# Editing an antibody against holo-[acyl-carrier-protein] synthase

The starting design is an antibody Fv that sits on a patch of helices and loops of holo-[acyl-carrier-protein] synthase from a Clostridiaceae bacterium. All structures and binding outcomes here are computed, not measured.

Target: MRIKCGLDLVEVSRIEKAIDNGGDNFLTRIYTNSELLACKQNFQSLAGYFAAKEAVAKALGTGLMTQGIKFVDIEIVKDELNAPLVVLAGAAKARYDEMGGQDIAISITHEKEYAAAVCNIVFGERKSDYDR

Starting design: VH: QVQLVESGGGVAQPGRSLRLSCAASGFTFSKYIMHWVRQAPGKGLEWVAGIMRSGKQKYYTDSVKGRFTISRDNSRSTLYLDINSLRAEDTAVYYCARDYIDEDGRGLDLWGLGTLVTVSS VL: DIQVTQSPSSLSAFVGDRVTITCRASQGIIALINWYQQKPGRAPKLLISSGSILQRGVPSRFTASGSGTHFTLTISSLQPEDFATYYCQQNFLFSPLAFGGGTKVDIK

Computed backbone of the complex, before any changes:
């Protein structure tokens, strides 16, 4: 059993400026419609979701927009207790499966000036780890 | 007090140009997305244009694209609407509106009293 | 562009009646609708933001609900000061901020 983690810290003002400069085009490139509805365009929440997507990409051993991984391929959703969960699609899902991903967890926090997120991914034994 | 005051309305002939201004006071203008909304006599509300806080992203309803220009001067706390090639259908009261966004939601929470633009031959 | 359609265009009601106004969006991904009240000769007033959030100073008899493409504003017990025109407005993105056609509520 192997564990990889990713951590990201984002200034809320960076997200605000990106939205001011890019408007609707920035929002739809980075966030799914479900995420935009959940955040209600609150800049701290949007920064938290942004940090979460970066943290997931880091835990996969990549960066966003590398190996075809798009921001929207890493979707943040909420469970019945309002805790954040990750749904992977596209290249992010493919990378996760390739590495033998078994479970993924995130945590998100934010203040007025900063948002941070952590991602932990548990991996099982790869086939290559078995001498045949 | 917190307010928006429009000016620059009046009577104009078709094809002419007009500049509307909206002066903001009592709040930090540069922190808010701003809009123009118009209402023709006896008709409903029509969103006309919007501008992001930095002024770099601007949005227009289809019927005014290419004729209207929204702009802002954050140092003067003033929103503008430059109306070119006036048409009869542009006759309306033009409202300036502040777009308030917080953790609970978004809406046009502050409106001016409006300025009337009348286009007649 | 996302359009919103309001119904009815007008209604008449007695003081004390329960009144319901409907707003429908042209696309099924619209979830957040604002509601405005406008009295003759006055600027609009924001009543409810983001589908359900009551603005400061707005009486609790105003409520809103809905999701997807179907949204309602309800006045549980109509008061004399509630006779006005009501508008819905979608705000999913920064553009467009489409308004409904309005619903005039008249005294019966």
């Amino acid at each position: 059993m192997r564990i990889k983690c990713g951590l990201d810290l984002v200034e809320v003002s960076r997200i605000e400026k990106a939205i001011d400069n890019g408007g609707d085009n920035f929002l739809t490139r980075i966030y799914t419609n479900s995420e935009l509805l959940a955040c209600k365009q609150n800049f701290q929440s949007l920064a938290g979701y942004f940090a979460a997507k970066e943290a997931v990409a880091k835990a996969l051993g990549t960066g966003l927009m590398t190996q075809g991984i798009k921001f929207v391929d890493i979707e943040i959703v909420k469970d019945e207790l309002n805790a954040p969960l990750v749904v992977l699609a596209g290249a992010a899902k493919a990378r996760y499966d390739e590495m033998g991903g078994q479970d993924i967890a995130i945590s998100i926090t934010h203040e007025k000036e900063y948002a941070a997120a952590v991602c932990n991914i548990v991996f099982g034994e790869r086939k290559s780890d078995y001498d045949r | 007090q917190v307010q928006l005051v429009e000016s620059g309305g009046g009577v104009a002939q078709p094809g002419r140009s007009l500049r509307l201004s909206c002066a903001a006071s009592g709040f930090t203008f540069s922190k808010y997305i701003m809009h123009w909304v118009r209402q023709a006599p006896g008709k409903g509300l029509e969103w006309v244009a919007g501008i992001m806080r930095s002024g770099k992203q601007k949005y227009y309803t289809d019927s005014v694209k290419g004729r209207f220009t929204i702009s802002r001067d954050n140092s003067r706390s003033t929103l503008y609407l430059d109306i070119n090639s006036l048409r009869a259908e542009d006759t309306a009261v033009y409202y300036c509106a502040r777009d308030y966004i917080d953790e609970d939601g978004r809406g046009l929470d502050l409106w001016g009293l409006g300025t009337l633009v009348t286009v007649s031959s | 562009d996302i359009q919103v359609t309001q119904s009815p265009s007008s209604l008449s009601a007695f003081v004390g009646d329960r009144v319901t106004i409907t707003c429908r969006a042209s696309q099924g991904i619209i979830a957040l609708i604002n509601w405005y009240q406008q009295k003759p000769g006055r600027a609009p007033k924001l009543l409810i933001s983001s589908g359900s959030i009551l603005q400061r100073g707005v009486p609790s008899r105003f409520t809103a609900s809905g999701s997807g493409t179907h949204f309602t504003l309800t006045i549980s017990s109509l008061q004399p000061e509630d006779f006005a025109t009501y508008y819905c407005q979608q705000n999913f993105l920064f553009s467009p901020l489409a308004f409904g056609g309005g619903t005039k509520v008249d005294i019966k």

Numbering is sequential along each chain, and antibody residues are marked heavy or light.

Heavy Met52 rests on target Ile19 and Asp20, while heavy Arg53 forms salt bridges with target Glu16 and Asp20. Heavy Tyr59 hydrogen-bonds to the backbone of target Asp24, and heavy Ile101 meets target Gln41. CDR-L3 lays hydrophobic side chains across the patch, with backbone hydrogen bonds to target Asp24 and Gln41.

## 1. Heavy Arg106→Asp

Q: What does heavy Arg106→Asp do to the predicted strength of the complex?

A: It weakens it greatly in the prediction. This CDR-H3 arginine only grazes target Gln41, yet the aspartate variant has no reliable pose. So slight a contact does not explain the loss, though the charge reversal may.

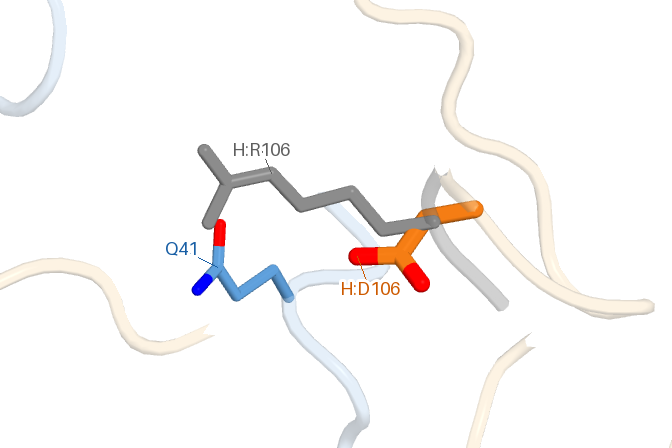
Heavy Arg106→Asp overlaid on the earlier pose, with the old side chain gray, the new one orange and target Gln41 blue. The close-ups each come from a single predicted structure, whose polar contacts are dashed; the text follows the consensus of the predictions, so the two can differ.

## 2. Heavy Asp104→Asn

Q: Does heavy Asp104→Asn improve complementarity at the interface?

A: No, predicted binding is about unchanged. Either CDR-H3 side chain merely brushes target Lys40, so the charge seems to matter little. Heavy Met52 loses contact with target Asp20.

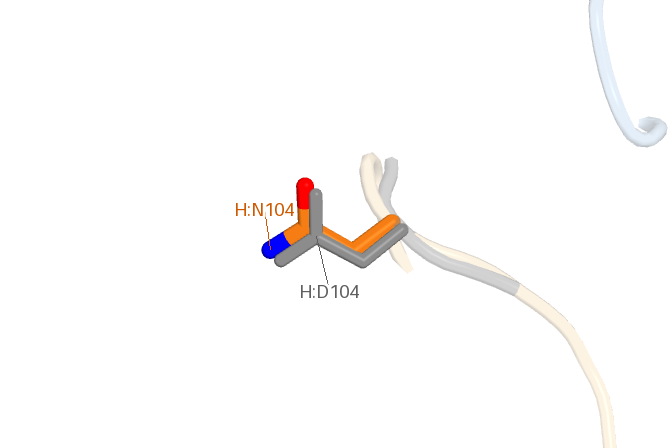
Heavy Asp104→Asn, with no target residue near enough to draw.

## 3. Heavy Asp102→Glu + light Ser95→Thr

Q: If the binder carried heavy Asp102→Glu + light Ser95→Thr, would its modelled binding get stronger?

A: No, it is predicted to weaken instead. Either acid at heavy 102 skims target Asn42. Light Thr95 lacks the serine's backbone hydrogen bond to target Asp24, and packing on target Asp20 and Gly23 thins. Threonine's extra methyl may crowd the loop, but neither edit is tested alone.

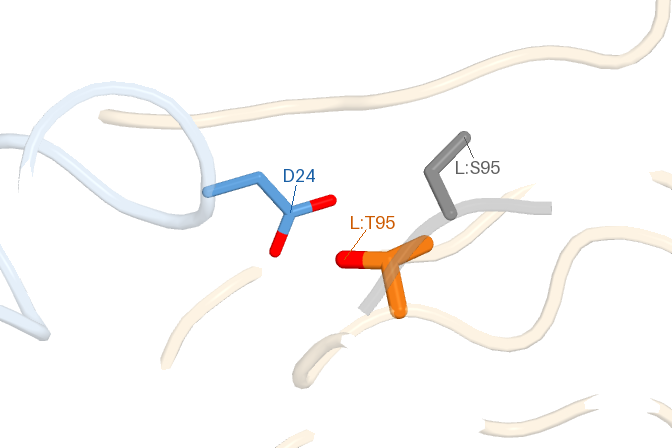
Light Ser95→Thr beside target Asp24.

## 4. Light Phe92→Leu

Q: Does the light Phe92→Leu variant show enhanced predicted affinity over the running best?

A: Yes, computed affinity is enhanced. This CDR-L3 leucine keeps the ring's contacts with target Asn33 and Leu37 and the backbone hydrogen bond to target Gln41, and adds target Leu36. A branched side chain may fit this helix better than a flat ring. Hydrogen bonds from CDR-H2 to target Asp20 also rearrange. This variant becomes the running best.

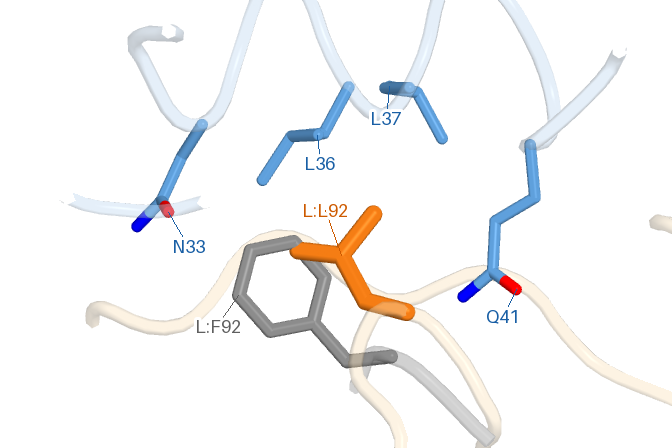
Light Phe92→Leu among target Asn33, Leu36, Leu37 and Gln41.

## 5. Heavy Met52→Trp

Q: What does heavy Met52→Trp do to the modelled strength of the complex?

A: It is predicted to weaken it sharply. The flexible CDR-H2 methionine lies against target Ile19 and Asp20, whereas the tryptophan variant cannot be placed with confidence. The rigid indole is probably too bulky here.

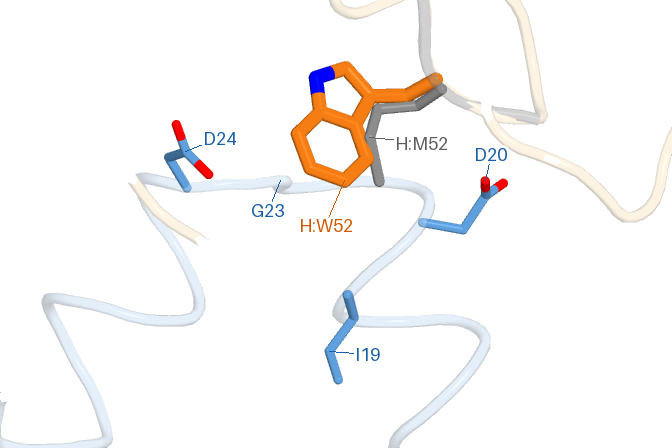
Heavy Met52→Trp overlaid on the earlier pose, with target Ile19, Asp20, Gly23 and Asp24.

## 6. Light Asn91→Lys

Q: Does light Asn91→Lys improve complementarity with the target?

A: No, predicted binding stays level. The CDR-L3 asparagine has a backbone hydrogen bond to target Gln41, which lysine hardly reaches. Heavy Ile101 and Asp102 gain contact with target Phe43, perhaps compensating. The edit is not kept.

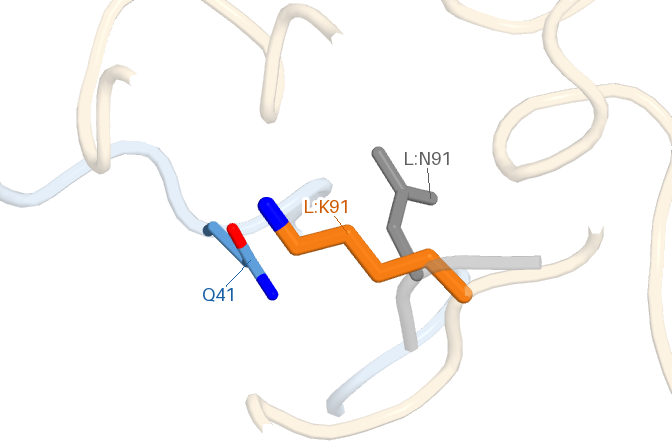
Light Asn91→Lys near target Gln41.

## 7. Heavy Ile101→Leu

Q: If the binder carried heavy Ile101→Leu, would its modelled binding get stronger?

A: No, it is expected to stay about the same. In the running best, this CDR-H3 isoleucine only skims target Gln41 and Phe43. Leucine settles against both, but the closer contact brings no evident benefit, and isoleucine stays.

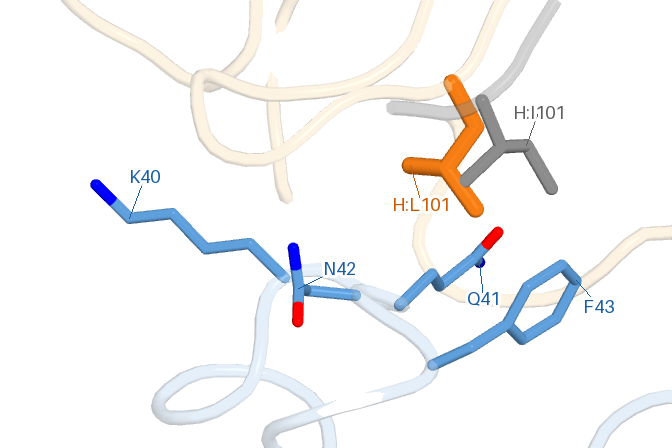
Heavy Ile101→Leu with target Lys40, Gln41, Asn42 and Phe43.

## 8. Heavy Arg106→Leu + light Asn91→Glu

Q: Does the heavy Arg106→Leu + light Asn91→Glu variant show enhanced predicted affinity over the running best?

A: No, computed affinity is greatly diminished. Both original residues hydrogen-bond to target Gln41 in the running best, and the variant finds no convincing pose. Losing the arginine is a plausible cause, given variant 1, but the new glutamate may share responsibility.

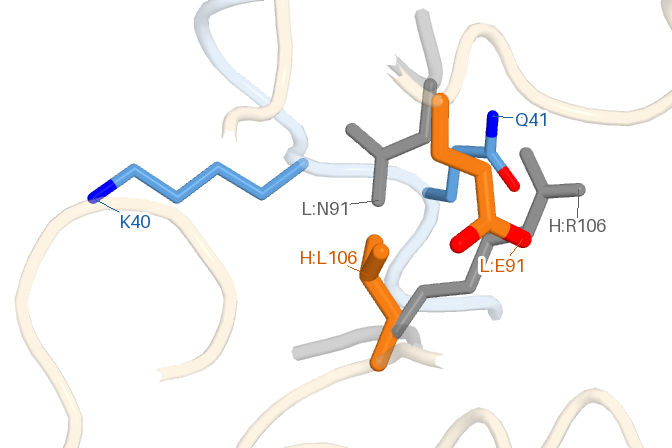
Heavy Arg106→Leu + light Asn91→Glu overlaid on the earlier pose, with target Lys40 and Gln41.

## 9. Heavy Tyr59→Phe + light Ala31→Asp

Q: What does heavy Tyr59→Phe + light Ala31→Asp do to the modelled strength of the complex?

A: It is predicted to weaken it severely, leaving no dependable pose. Heavy Tyr59 leans on target Asp24 and bonds to its backbone, and phenylalanine lacks the hydroxyl for that bond. Light Ala31, in CDR-L1, grazes target Leu37, a hydrophobic neighbour that may suit aspartate poorly. Either edit could be responsible.

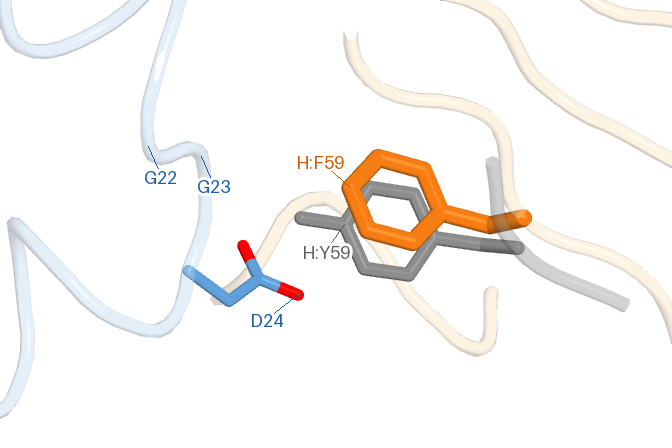
Heavy Tyr59→Phe with target Gly22, Gly23 and Asp24.

## 10. Light Leu93→Asp

Q: Does light Leu93→Asp improve complementarity at the interface?

A: No, predicted binding becomes far worse. The leucine nestles against target Asp24, Leu27 and Thr28, while the aspartate variant has no trustworthy placement. It probably suffers both from lost hydrophobic contact and from setting one acid beside another.

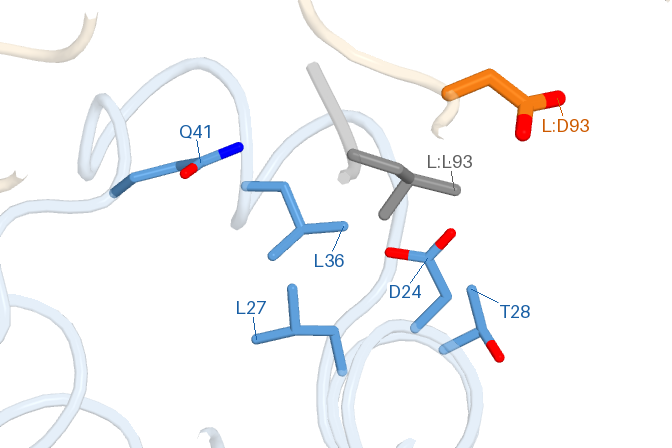
Light Leu93→Asp overlaid on the earlier pose, with target residues including Asp24, Leu27 and Thr28.

## 11. Light Asn91→Lys + light Pro96→Asn

Q: If the binder carried light Asn91→Lys + light Pro96→Asn, would its modelled binding get stronger?

A: Yes, it is predicted to get stronger. Light Lys91 hydrogen-bonds to target Gln41 in place of the asparagine's backbone bond, while light 96 makes no lasting target contact before or after. Heavy Met52 shifts from target Asp20 to Gly23, and heavy Ile101 gains target Phe43.

Lysine alone changes little in variant 6, so replacing the proline appears to matter, alone or in partnership, perhaps by relaxing the loop. Both edits enter the running best.

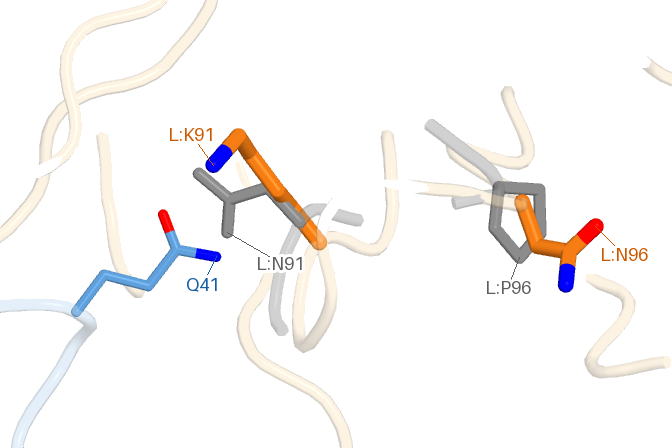
Light Asn91→Lys + light Pro96→Asn with target Gln41.

## 12. Heavy Ile101→Tyr + light Ser95→Glu

Q: Does the heavy Ile101→Tyr + light Ser95→Glu variant show enhanced predicted affinity over the running best?

A: No, computed affinity is diminished. Tyrosine keeps the contacts with target Gln41 and Phe43 and extends to target Ile19. Glutamate retains the backbone bond to target Asp24 but swaps serine's side-chain hydrogen bond for a nearby like charge. Repulsion is a plausible cause, though the edits are not separated.

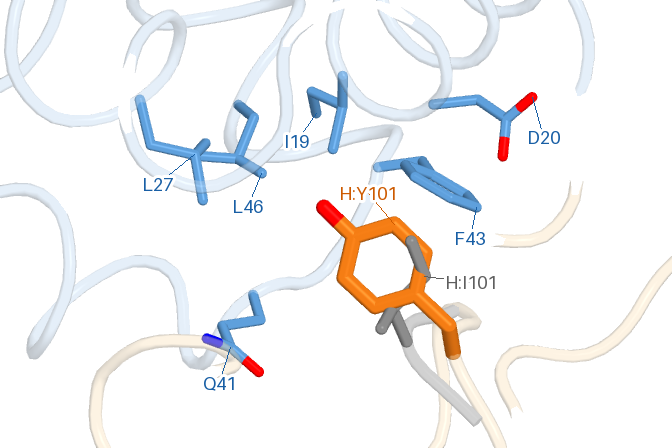
Heavy Ile101→Tyr with target residues including Ile19, Gln41 and Phe43.

## 13. Heavy Tyr59→Phe + light Leu93→Phe

Q: What does heavy Tyr59→Phe + light Leu93→Phe do to the modelled strength of the complex?

A: It is predicted to weaken it. Heavy Phe59 still rests on target Asp24 but loses the hydrogen bond to its backbone. Light Phe93 keeps the leucine's contacts and adds target Leu36. The missing hydroxyl, shared with variant 9, is a reasonable suspect, but the bulkier light residue could also cost something.

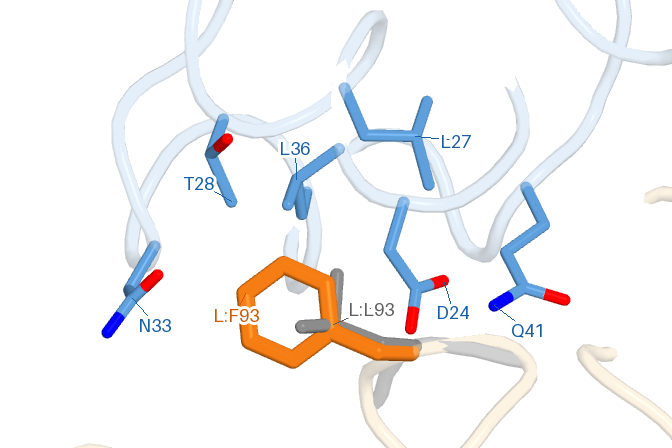
Light Leu93→Phe with target residues including Asp24, Leu27, Thr28 and Leu36.

## 14. Heavy Arg53→Tyr + light Lys91→Asn

Q: Does heavy Arg53→Tyr + light Lys91→Asn improve complementarity with the target?

A: No, predicted binding is much the same. Tyrosine gives up the salt bridges to target Glu16 and Asp20, but stays against target Asp20 and Phe43 and makes a backbone hydrogen bond to that aspartate. Light 91 loses its bond to target Gln41. The lost interactions seem replaceable, unless the edits offset each other. Neither is kept.

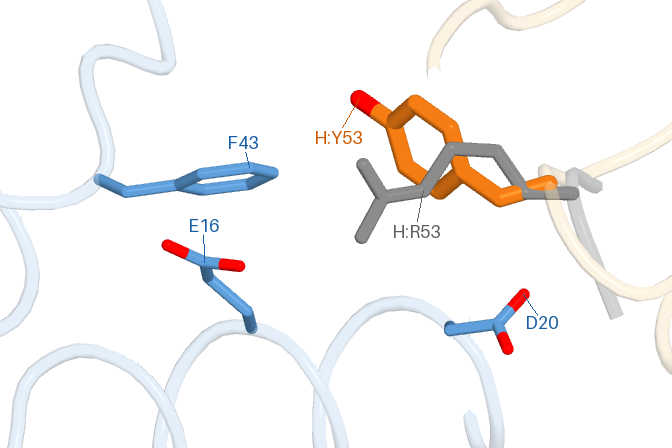
Heavy Arg53→Tyr with target Glu16, Asp20 and Phe43.

## 15. Heavy Ile101→His + light Ser95→Arg

Q: If the binder carried heavy Ile101→His + light Ser95→Arg, would its modelled binding get stronger?

A: No, it is expected to weaken instead. Histidine keeps the isoleucine's contacts and adds hydrogen bonds to the backbone of target Gln41 and Asn42. Arginine lies against target Asp24 and retains the backbone bond, but loses serine's side-chain bond without forming a salt bridge. That loss may outweigh the gains, although neither edit is isolated.

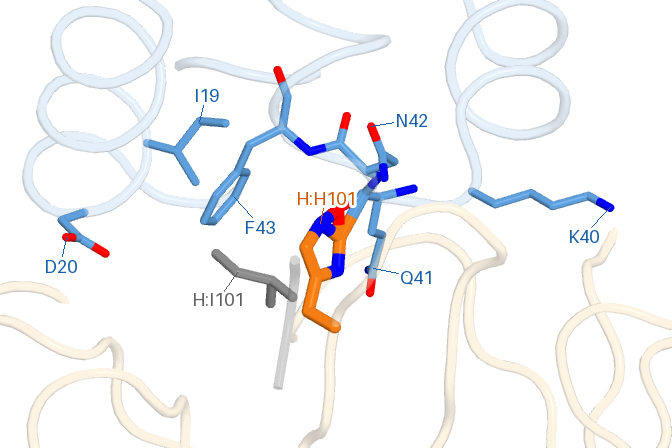
Heavy Ile101→His with target residues including Gln41, Asn42 and Phe43.

## The overall best

Variant 11 is the overall best, carrying light Asn91→Lys + light Phe92→Leu + light Pro96→Asn, all in CDR-L3. It is predicted to bind far better than the start, with moderate confidence in the modelled interface.

Final design: VH: QVQLVESGGGVAQPGRSLRLSCAASGFTFSKYIMHWVRQAPGKGLEWVAGIMRSGKQKYYTDSVKGRFTISRDNSRSTLYLDINSLRAEDTAVYYCARDYIDEDGRGLDLWGLGTLVTVSS VL: DIQVTQSPSSLSAFVGDRVTITCRASQGIIALINWYQQKPGRAPKLLISSGSILQRGVPSRFTASGSGTHFTLTISSLQPEDFATYYCQQKLLFSNLAFGGGTKVDIK

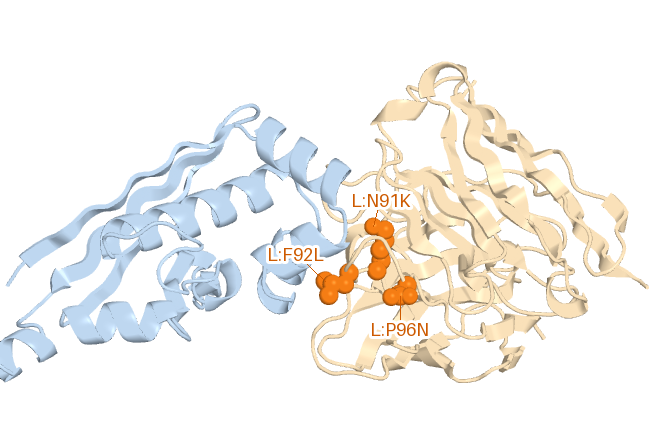
The whole final complex, with the target pale blue, the binder pale orange and side chains that differ from the start as orange spheres.

## What this target wants

The predictions favor a hydrophobic CDR-L3 held by backbone hydrogen bonds to target Asp24 and Gln41. Leucine suits light 92, against target Asn33 and Leu36, and light 93, against target Leu27 and Thr28. Light Phe94, never edited, covers target Ile19 and Gly23. Light Lys91 and Asn96 are favored as a pair.

On the heavy chain, they favor flexible methionine at 52 and positively charged arginine at 106, while 101 accepts isoleucine or leucine. The hydroxyls of heavy Tyr59 and light Ser95 appear useful at target Asp24, though that evidence comes only from paired edits.

They argue against aspartate at light 93 or heavy 106, tryptophan at heavy 52 and, more tentatively, anything larger than serine at light 95. Added contacts alone are a poor guide, since several variants gain them without any predicted gain in binding.